Reshaping a nanobody against PadR

The target is PadR, a PadR family transcriptional regulator from the Terrabacteria group.

Target sequence: MNTISSDVIRGYIDTIILFLLLNGPSYGYAISKEIREKSDDKYVIKETTLYSAFSRMQKNGYIQSYAGQAENGKKRTYYTITDEGRRHYRDKCEEWVLTKDVIERFITEE

Starting nanobody, with each chain numbered sequentially: QWQLVESGGGLVQAGGSLRLSCTASGFTLGNYATAWYRQTAGNEREWVAFILNSGSTYYAKSVKGRFTISRDNAKNTVYLQMNSLKPEDTAVYYCATESEDGGSAPFSHWGQGTPVTVSS

Here is the predicted structure of the unmutated complex.
Amino acid sequence: MNTISSDVIRGYIDTIILFLLLNGPSYGYAISKEIREKSDDKYVIKETTLYSAFSRMQKNGYIQSYAGQAENGKKRTYYTITDEGRRHYRDKCEEWVLTKDVIERFITEE
Amino acid sequence: QWQLVESGGGLVQAGGSLRLSCTASGFTLGNYATAWYRQTAGNEREWVAFILNSGSTYYAKSVKGRFTISRDNAKNTVYLQMNSLKPEDTAVYYCATESEDGGSAPFSHWGQGTPVTVSS
């Protein structure tokens, strides 16, 4: 299976998750599945990596969490993006444009 | 077959109120999280509110304090009470519910929508 290396994607994990939260709340399992599907199976995020990203982005004020008060089963934590998170997402999109431009000057198809 | 039907939309003047209903058939709404979204022409759907199966409720900042989501399990219906309406609340309003086997999206079952127009 041809998958992206974790070293390559590491700087953009938070940006990918923020993208998935732009249009409303989501939760860990759904986010993990959506990453796999939208990347055409080229990136499968590990659970530990995903929840580490949630913790970091909460600490930085980019997302908020909502714990359910379910009686019959387990809690499900929903996440929403904040205004600061939306600004961070836009900044990372601009950073990607620059990153791509710089790297492409040195990588050519033969 | 699972269905969601929204109703209660219409034309209302700024400052007015509307109550939207979302009635489910083919499944029990109270077993799932239910959300309201809204969409203006040419834009992505915007999250408005959701109610968890536990009954806990949450709101987007733009509507908090003006809108109230609630559920009546006996009628298998979720409501959105919209007060102090503003022209920027004009949109088609959709209800959506999660499924146990939902795909890549947290909400996978959607109604057809009910239009709301708020005139100034």

Every structure and outcome here is a computed prediction, with no experiment to confirm it.

Round 1. Q: The binder's Tyr58, in CDR2, rests against target Tyr66 and hydrogen-bonds to the backbone of target Ala67. If we introduce Tyr58→Asp, should we expect the binder to improve? A: Yes, a large improvement is expected. Asp58 still touches target Tyr66 and now hydrogen-bonds to both it and Thr80, so a short carboxylate probably suits these hydroxyl groups. This design becomes the template, the running best on which further swaps are made.

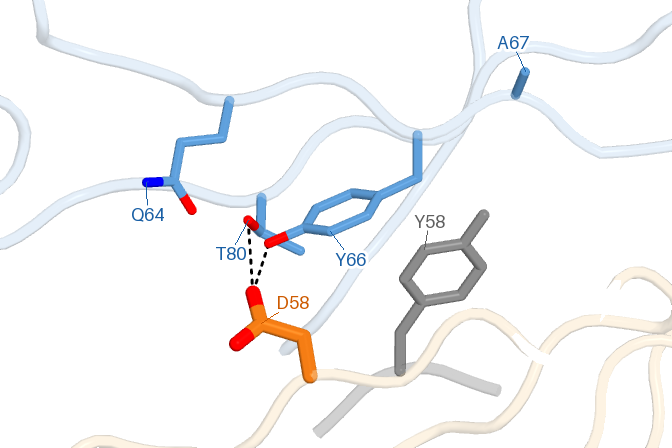
Tyr58→Asp beside target Tyr66, Ala67 and Thr80, with the old side chain gray, the new one orange and target residues blue. Here and below, any dashes link polar atoms that lie close in one sampled model; some don't hold up in repeat predictions, and the text doesn't count them.

Round 2. Q: Binder Asp58 bonds to target Tyr66 and Thr80. In CDR3, Glu100 has no lasting contact and Ser104 touches target Lys33. Is Asp58→Gln + Glu100→Lys + Ser104→Thr harmful or helpful? A: Harmful, by prediction, so the template stays. Gln58 keeps target Tyr66 but loses the bond to Thr80, Lys100 only grazes target Glu71, and Thr104 moves to target Glu37. The missing bond is a plausible cost, though the swaps cannot be judged separately.

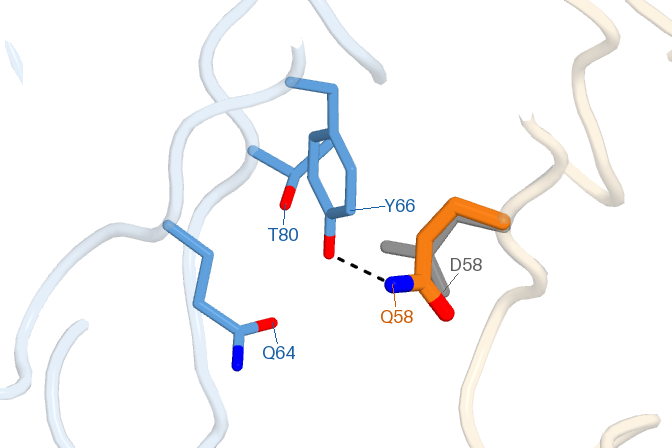
Asp58→Gln with target Gln64, Tyr66 and Thr80.

Round 3. Q: The binder's Tyr32, in CDR1, just brushes target Glu71, while its Ser99 and Glu100 have no regular partners. How should we rate Tyr32→His + Ser99→Lys + Glu100→Asp? A: Beneficial, the prediction says, and all three enter the template. His32 hydrogen-bonds to target Glu71, which Lys99 touches lightly. Asp100 forms a salt bridge with target Arg76 and bonds to the Glu71 backbone. Together these gains seem to outweigh placing two acids close together and losing binder Asn31's bond to Glu71.

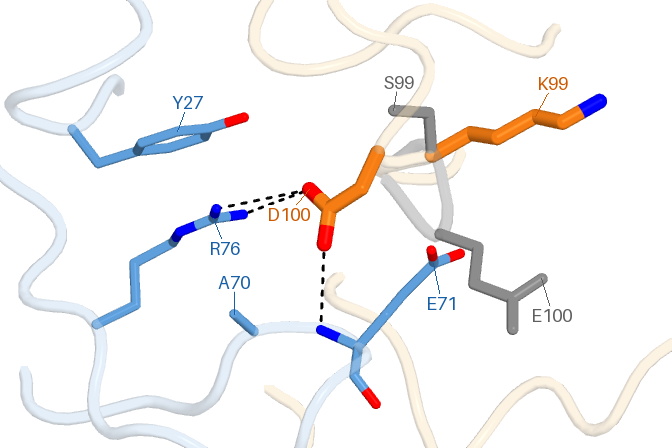
Glu100→Asp and Ser99→Lys with target Tyr27, Glu71 and Arg76.

Round 4. Q: Binder Gly30, in CDR1, makes no consistent contact with the target. What happens to binding if we go with Gly30→Ser? A: Nothing really; predicted binding is roughly unchanged, and the template keeps glycine. Serine finds no partner either, presumably because its hydroxyl is too far from the target.

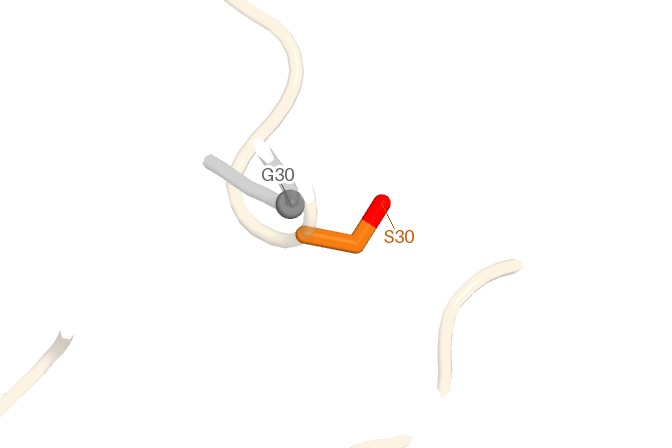
Gly30→Ser, with no target residue near enough to draw.

Round 5. Q: In CDR2, Leu52 lies against target Tyr66 and Tyr78, and Asn53 bonds to the backbone of target Gln69. In CDR3, Phe107 sits on target Pro25. Does Leu52→Trp + Asn53→Phe + Phe107→Leu reduce predicted affinity? A: Yes, it reduces it sharply, and the swaps are dropped. No reliable bound arrangement emerges, so there are no new contacts to read. The added aromatic rings may crowd CDR2, and a phenylalanine side chain cannot hydrogen-bond as asparagine does.

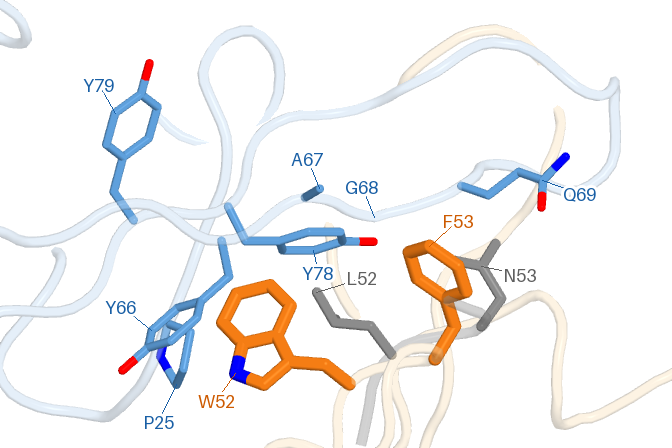
Leu52→Trp and Asn53→Phe with target Tyr66, Gln69 and Tyr78.

Round 6. Q: Binder Asn53 holds the target's Gln69 backbone, and Glu98 forms a salt bridge with target Arg76. Ser104 touches target Lys33 and Glu34 and bonds to Glu37. Is the interaction likely to be reinforced by Asn53→Ser + Glu98→His + Ser104→Thr? A: No, it is predicted to be badly undermined, and the template stands. Ser53 hardly reaches the target, and Thr104 lacks the bond to Glu37. His98 hydrogen-bonds to target Tyr27 and Arg76, probably a poor substitute for a charge pair. Any of these losses could contribute.

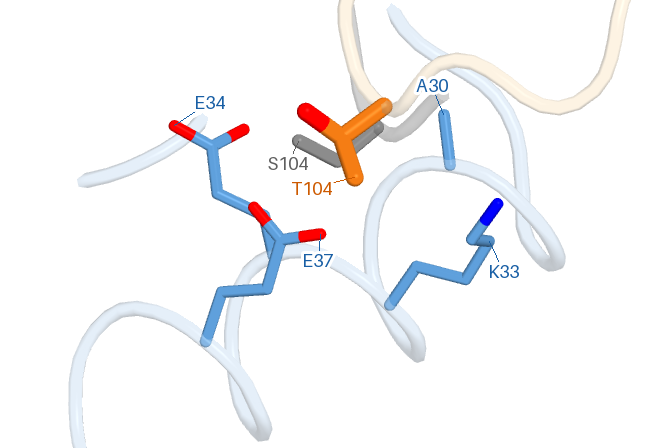
Ser104→Thr with target Lys33, Glu34 and Glu37.

Round 7. Q: Phe50, in CDR2, spans target Pro25, Tyr66 and Thr80, while Pro106, in CDR3, nestles against target Ser26 and Tyr27. Should we expect Phe50→Leu + Pro106→Ser to improve the binder? A: No, expect a steep decline, so neither is kept. The modelled complex is too uncertain to interpret. Leucine lacks the broad aromatic face and serine is more polar and flexible than proline, so either could loosen this nonpolar patch.

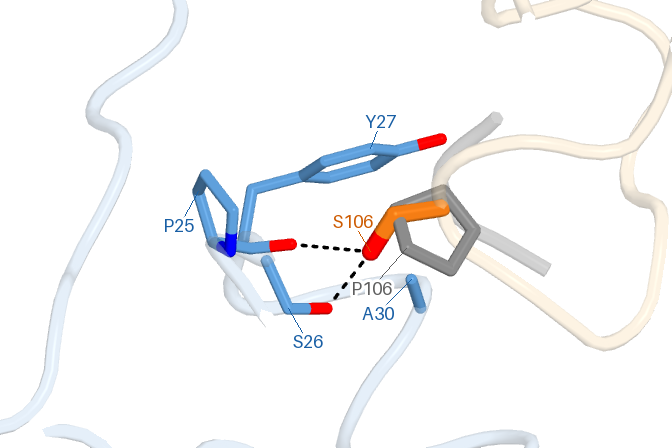
Pro106→Ser with target Pro25, Ser26 and Tyr27.

Round 8. Q: Ala33, in CDR1, touches target Tyr78, and binder Phe107 covers target Pro25. Is Ala33→Asp + Phe107→Leu harmful or helpful? A: Very harmful, as computed, and the template is unchanged. Asp33 bonds to target Tyr78 and the Gln69 backbone, while Leu107 only skims target Pro25 and Tyr78. The binder shifts, and its Asn53, Ser54 and Asp100 lose their bonds to the target backbone. New hydrogen bonds apparently do not repay the disruption of existing ones.

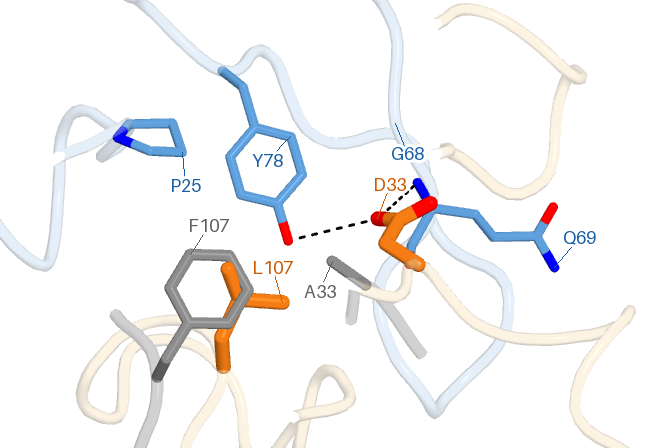
Ala33→Asp and Phe107→Leu with target Pro25, Gln69 and Tyr78.

Round 9. Q: Binder Ala33, Asn53 and Glu98 engage target Tyr78, Gln69 and Arg76, respectively. How does Ala33→Lys + Asn53→His + Glu98→Gln rate as a modification? A: Severely harmful, by prediction, so it is set aside. The binder has no dependable placement, leaving only chemistry as a guide. Lysine may be too long for alanine's space, and neutral glutamine cannot preserve the salt bridge.

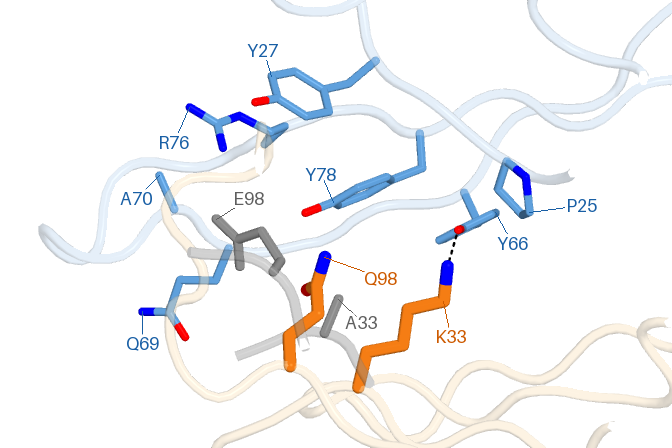
Glu98→Gln and Ala33→Lys with target Gln69, Arg76 and Tyr78.

Round 10. Q: Gly102, in CDR3, hydrogen-bonds through its backbone to target Lys33. What happens to binding with Gly102→Phe? A: Predicted binding gets weaker, so glycine stays. Phe102 makes only glancing contact with that lysine, the backbone bond disappears, and binder Asp100 no longer presses against target Glu71. Glycine's small size and flexibility probably let the loop present its backbone to the target helix.

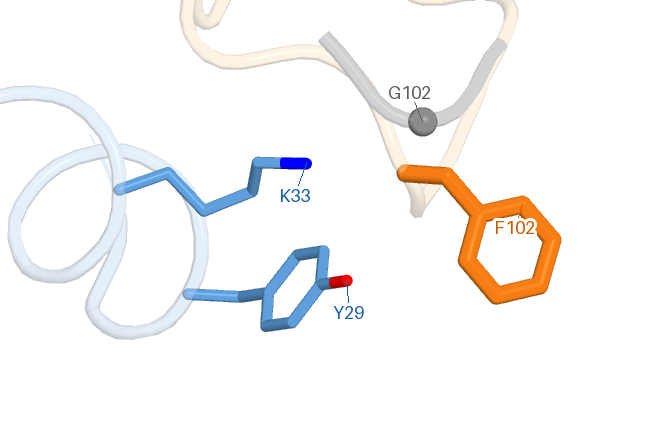
Gly102→Phe with target Tyr29 and Lys33.

Round 11. Q: In CDR2, Leu52 contacts target Tyr66 and Tyr78, while Gly55 has no steady partner. Does Leu52→Ile + Gly55→Asp reduce the binder's affinity? A: No, it raises predicted affinity, and both swaps join the template. Ile52 meets the same tyrosines, and Asp55 stays unengaged. Binder Phe50 and Glu98 now lean on target Tyr78, and Ser56 on target Tyr66, though Asp100 loses its bond to the target backbone. The neighbours seem to settle more snugly, and either swap could be responsible.

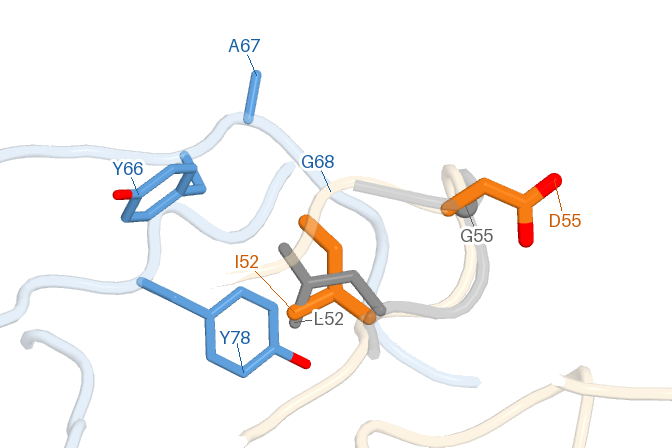
Leu52→Ile and Gly55→Asp with target Tyr66, Ala67 and Tyr78.

Round 12. Q: The ring of binder Phe107 lies on target Pro25. Is the interaction likely to be reinforced by Phe107→Ser? A: No, the modelled interaction is greatly undermined, and Phe107 is retained. Ser107 makes no lasting contact. Binder Gly102 and Ser104 release target Lys33 and Phe50 leaves target Tyr78, although Glu98 picks up target Tyr27. This lone swap suggests that the ring both covers the proline and braces CDR3.

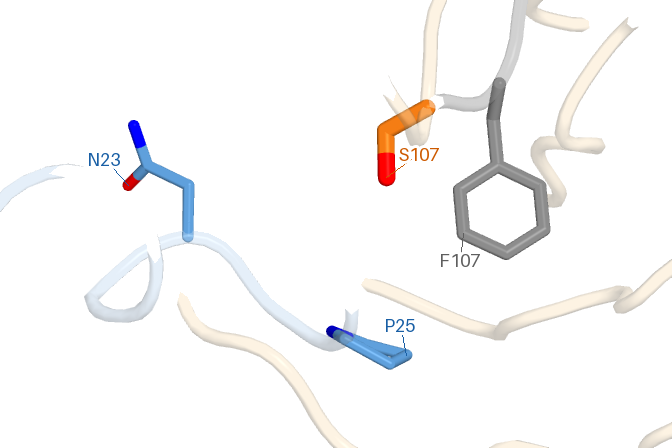
Phe107→Ser with target Asn23 and Pro25.

Round 13. Q: Binder Ser104 meets the target helix at Lys33, Glu34 and Glu37, and Phe107 rests on target Pro25. Is Ser104→Met + Phe107→His harmful or helpful? A: Harmful, according to the prediction, and neither is adopted. The two roughly trade places: Met104 lies against target Pro25, Ser26 and Tyr27, while His107 brushes target Glu34 and Glu37. Binder Gly102 switches its bond from target Lys33 to Tyr27. Methionine may partly replace the nonpolar cover, at the price of rearranging the loop.

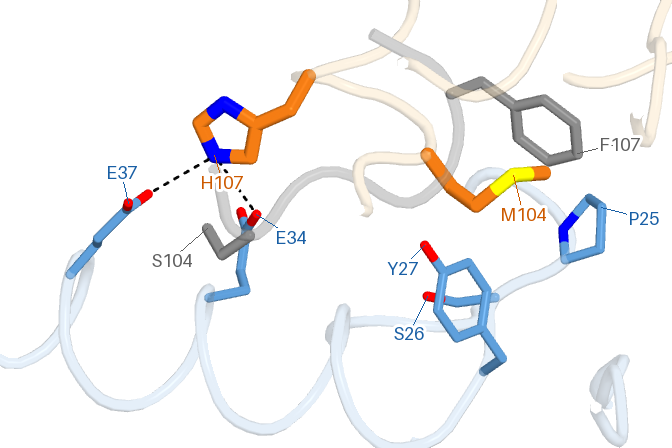
Ser104→Met and Phe107→His with target Pro25, Tyr27, Glu34 and Glu37, the old binder overlaid on the new pose.

Round 14. Q: Asn31, in CDR1, grazes target Glu71. Binder Ile52 touches target Tyr66 and Tyr78, and Phe107 covers target Pro25. How would we rate Asn31→Ser + Ile52→Thr + Phe107→Val? A: Strongly harmful, as modelled, so the template holds. Ser31 scarcely reaches target Gln69. Thr52 gives up target Tyr66 and bonds to the Ala67 backbone, which binder Ser54 releases. Val107 falls out of contact and Gly102 loses its bond, echoing round 12, so the missing ring is a likely contributor.

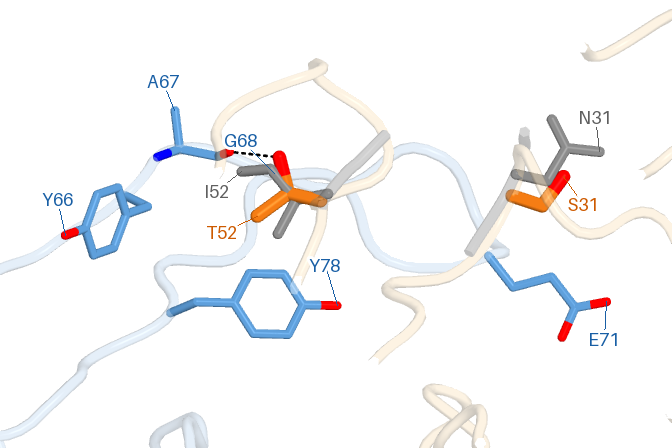
Ile52→Thr and Asn31→Ser with target Tyr66, Ala67, Glu71 and Tyr78.

Round 15. Q: Binder Asn31 lightly touches target Glu71, Asp58 bonds to target Tyr66 and Thr80, and Ser104 bonds to target Glu37. What happens if we go with Asn31→Ser + Asp58→Asn + Ser104→Thr? A: Computed binding weakens, and the swaps are discarded. Ser31 remains peripheral, and Asn58 and Thr104 preserve the hydrogen bonds, but some packing against target Thr80, Lys33 and Glu34 is lost. That looser fit or the missing charge at position 58 could explain the decline.

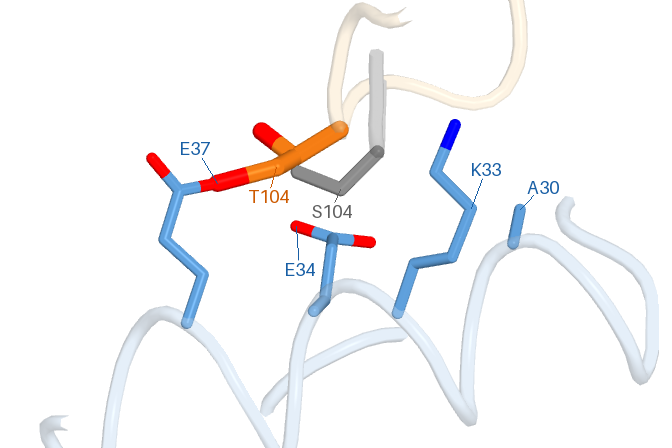
Ser104→Thr with target Ala30, Lys33, Glu34 and Glu37.

Round 16. Q: Binder Ile52 fits against target Tyr66 and Tyr78. Does Ile52→Trp reduce affinity for the target? A: Yes, predicted affinity falls a long way, and isoleucine stays. As in round 5, no trustworthy complex forms, but here tryptophan is the only change. The space beside the tyrosines is probably too tight for its double ring.

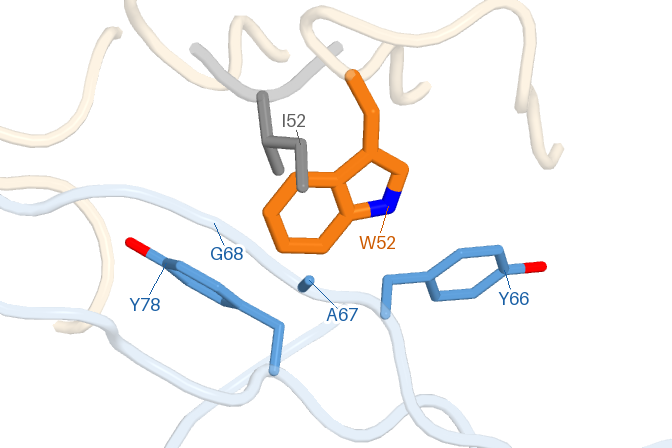
Ile52→Trp with target Tyr66, Gly68 and Tyr78.

Round 17. Q: Binder Pro106 sits against target Ser26 and Tyr27. If we introduce Pro106→Val, should we expect an improvement? A: No, expect no meaningful change; the template keeps proline. Valine touches the same residues, suggesting that a compact nonpolar side chain is enough here and that proline's rigid ring is dispensable.

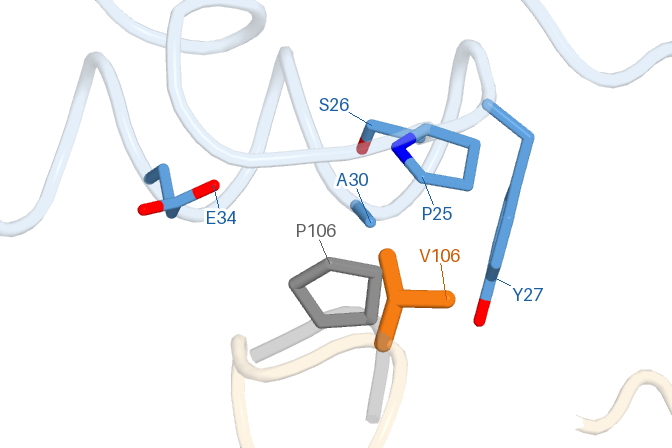
Pro106→Val with target Ser26, Tyr27 and Ala30.

Round 18. Q: Binder Asn31 has only faint contact with target Glu71. Is Asn31→His harmful or helpful? A: Neither, as far as the prediction shows, and the swap is not carried forward. His31 has no stable partner, and there was probably little to lose at this edge of the interface.

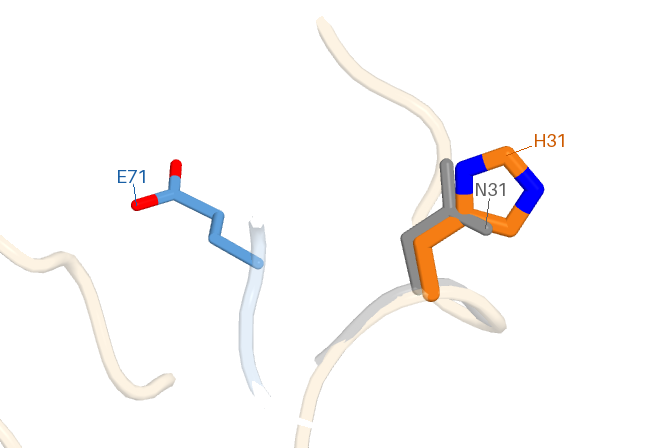
Asn31→His with target Glu71.

The best design is the template from round 11, carrying Tyr32→His + Leu52→Ile + Gly55→Asp + Tyr58→Asp + Ser99→Lys + Glu100→Asp. It is predicted to bind far better than the starting nanobody, and its interface is modelled with confidence.

Final sequence: QWQLVESGGGLVQAGGSLRLSCTASGFTLGNHATAWYRQTAGNEREWVAFIINSDSTDYAKSVKGRFTISRDNAKNTVYLQMNSLKPEDTAVYYCATEKDDGGSAPFSHWGQGTPVTVSS

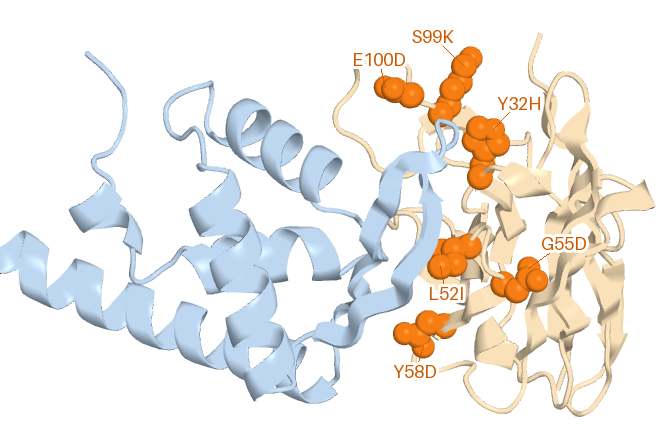
The whole final complex, with the target pale blue, the binder pale orange and side chains that differ from the start as orange spheres.

The predictions favor a closely fitted nonpolar core over the target's Pro25, Tyr66 and Tyr78. On the binder, that means phenylalanine at 107 and a medium aliphatic side chain at 52, both supported by single swaps. Phe50 and Ala33 also look worth keeping, though they are only ever changed alongside other residues. Either proline or valine at 106 covers target Ser26 and Tyr27.

Around that core, the predictions favor well-placed polar groups. Asp58, bonded to target Tyr66 and Thr80, is the clearest individual gain. In the best design, Glu98 pairs with target Arg76, Asn53 and Ser54 bond to the backbone of the target strand, and little Gly102 and Ser104 hold the target helix at Lys33 and Glu37. His32, Lys99 and Asp100 help as a group near target Glu71, as do Ile52 and Asp55 together in CDR2. Framework contacts with target Asn23 and Asp83 are present but untested.

The predictions argue against tryptophan at binder position 52, phenylalanine at 102 and any loss of Phe107. Combinations that put a charge at 33, remove the acid at 58 or 98, or enlarge Ser104 also fare poorly. Single swaps at the peripheral positions 30 and 31 make little predicted difference.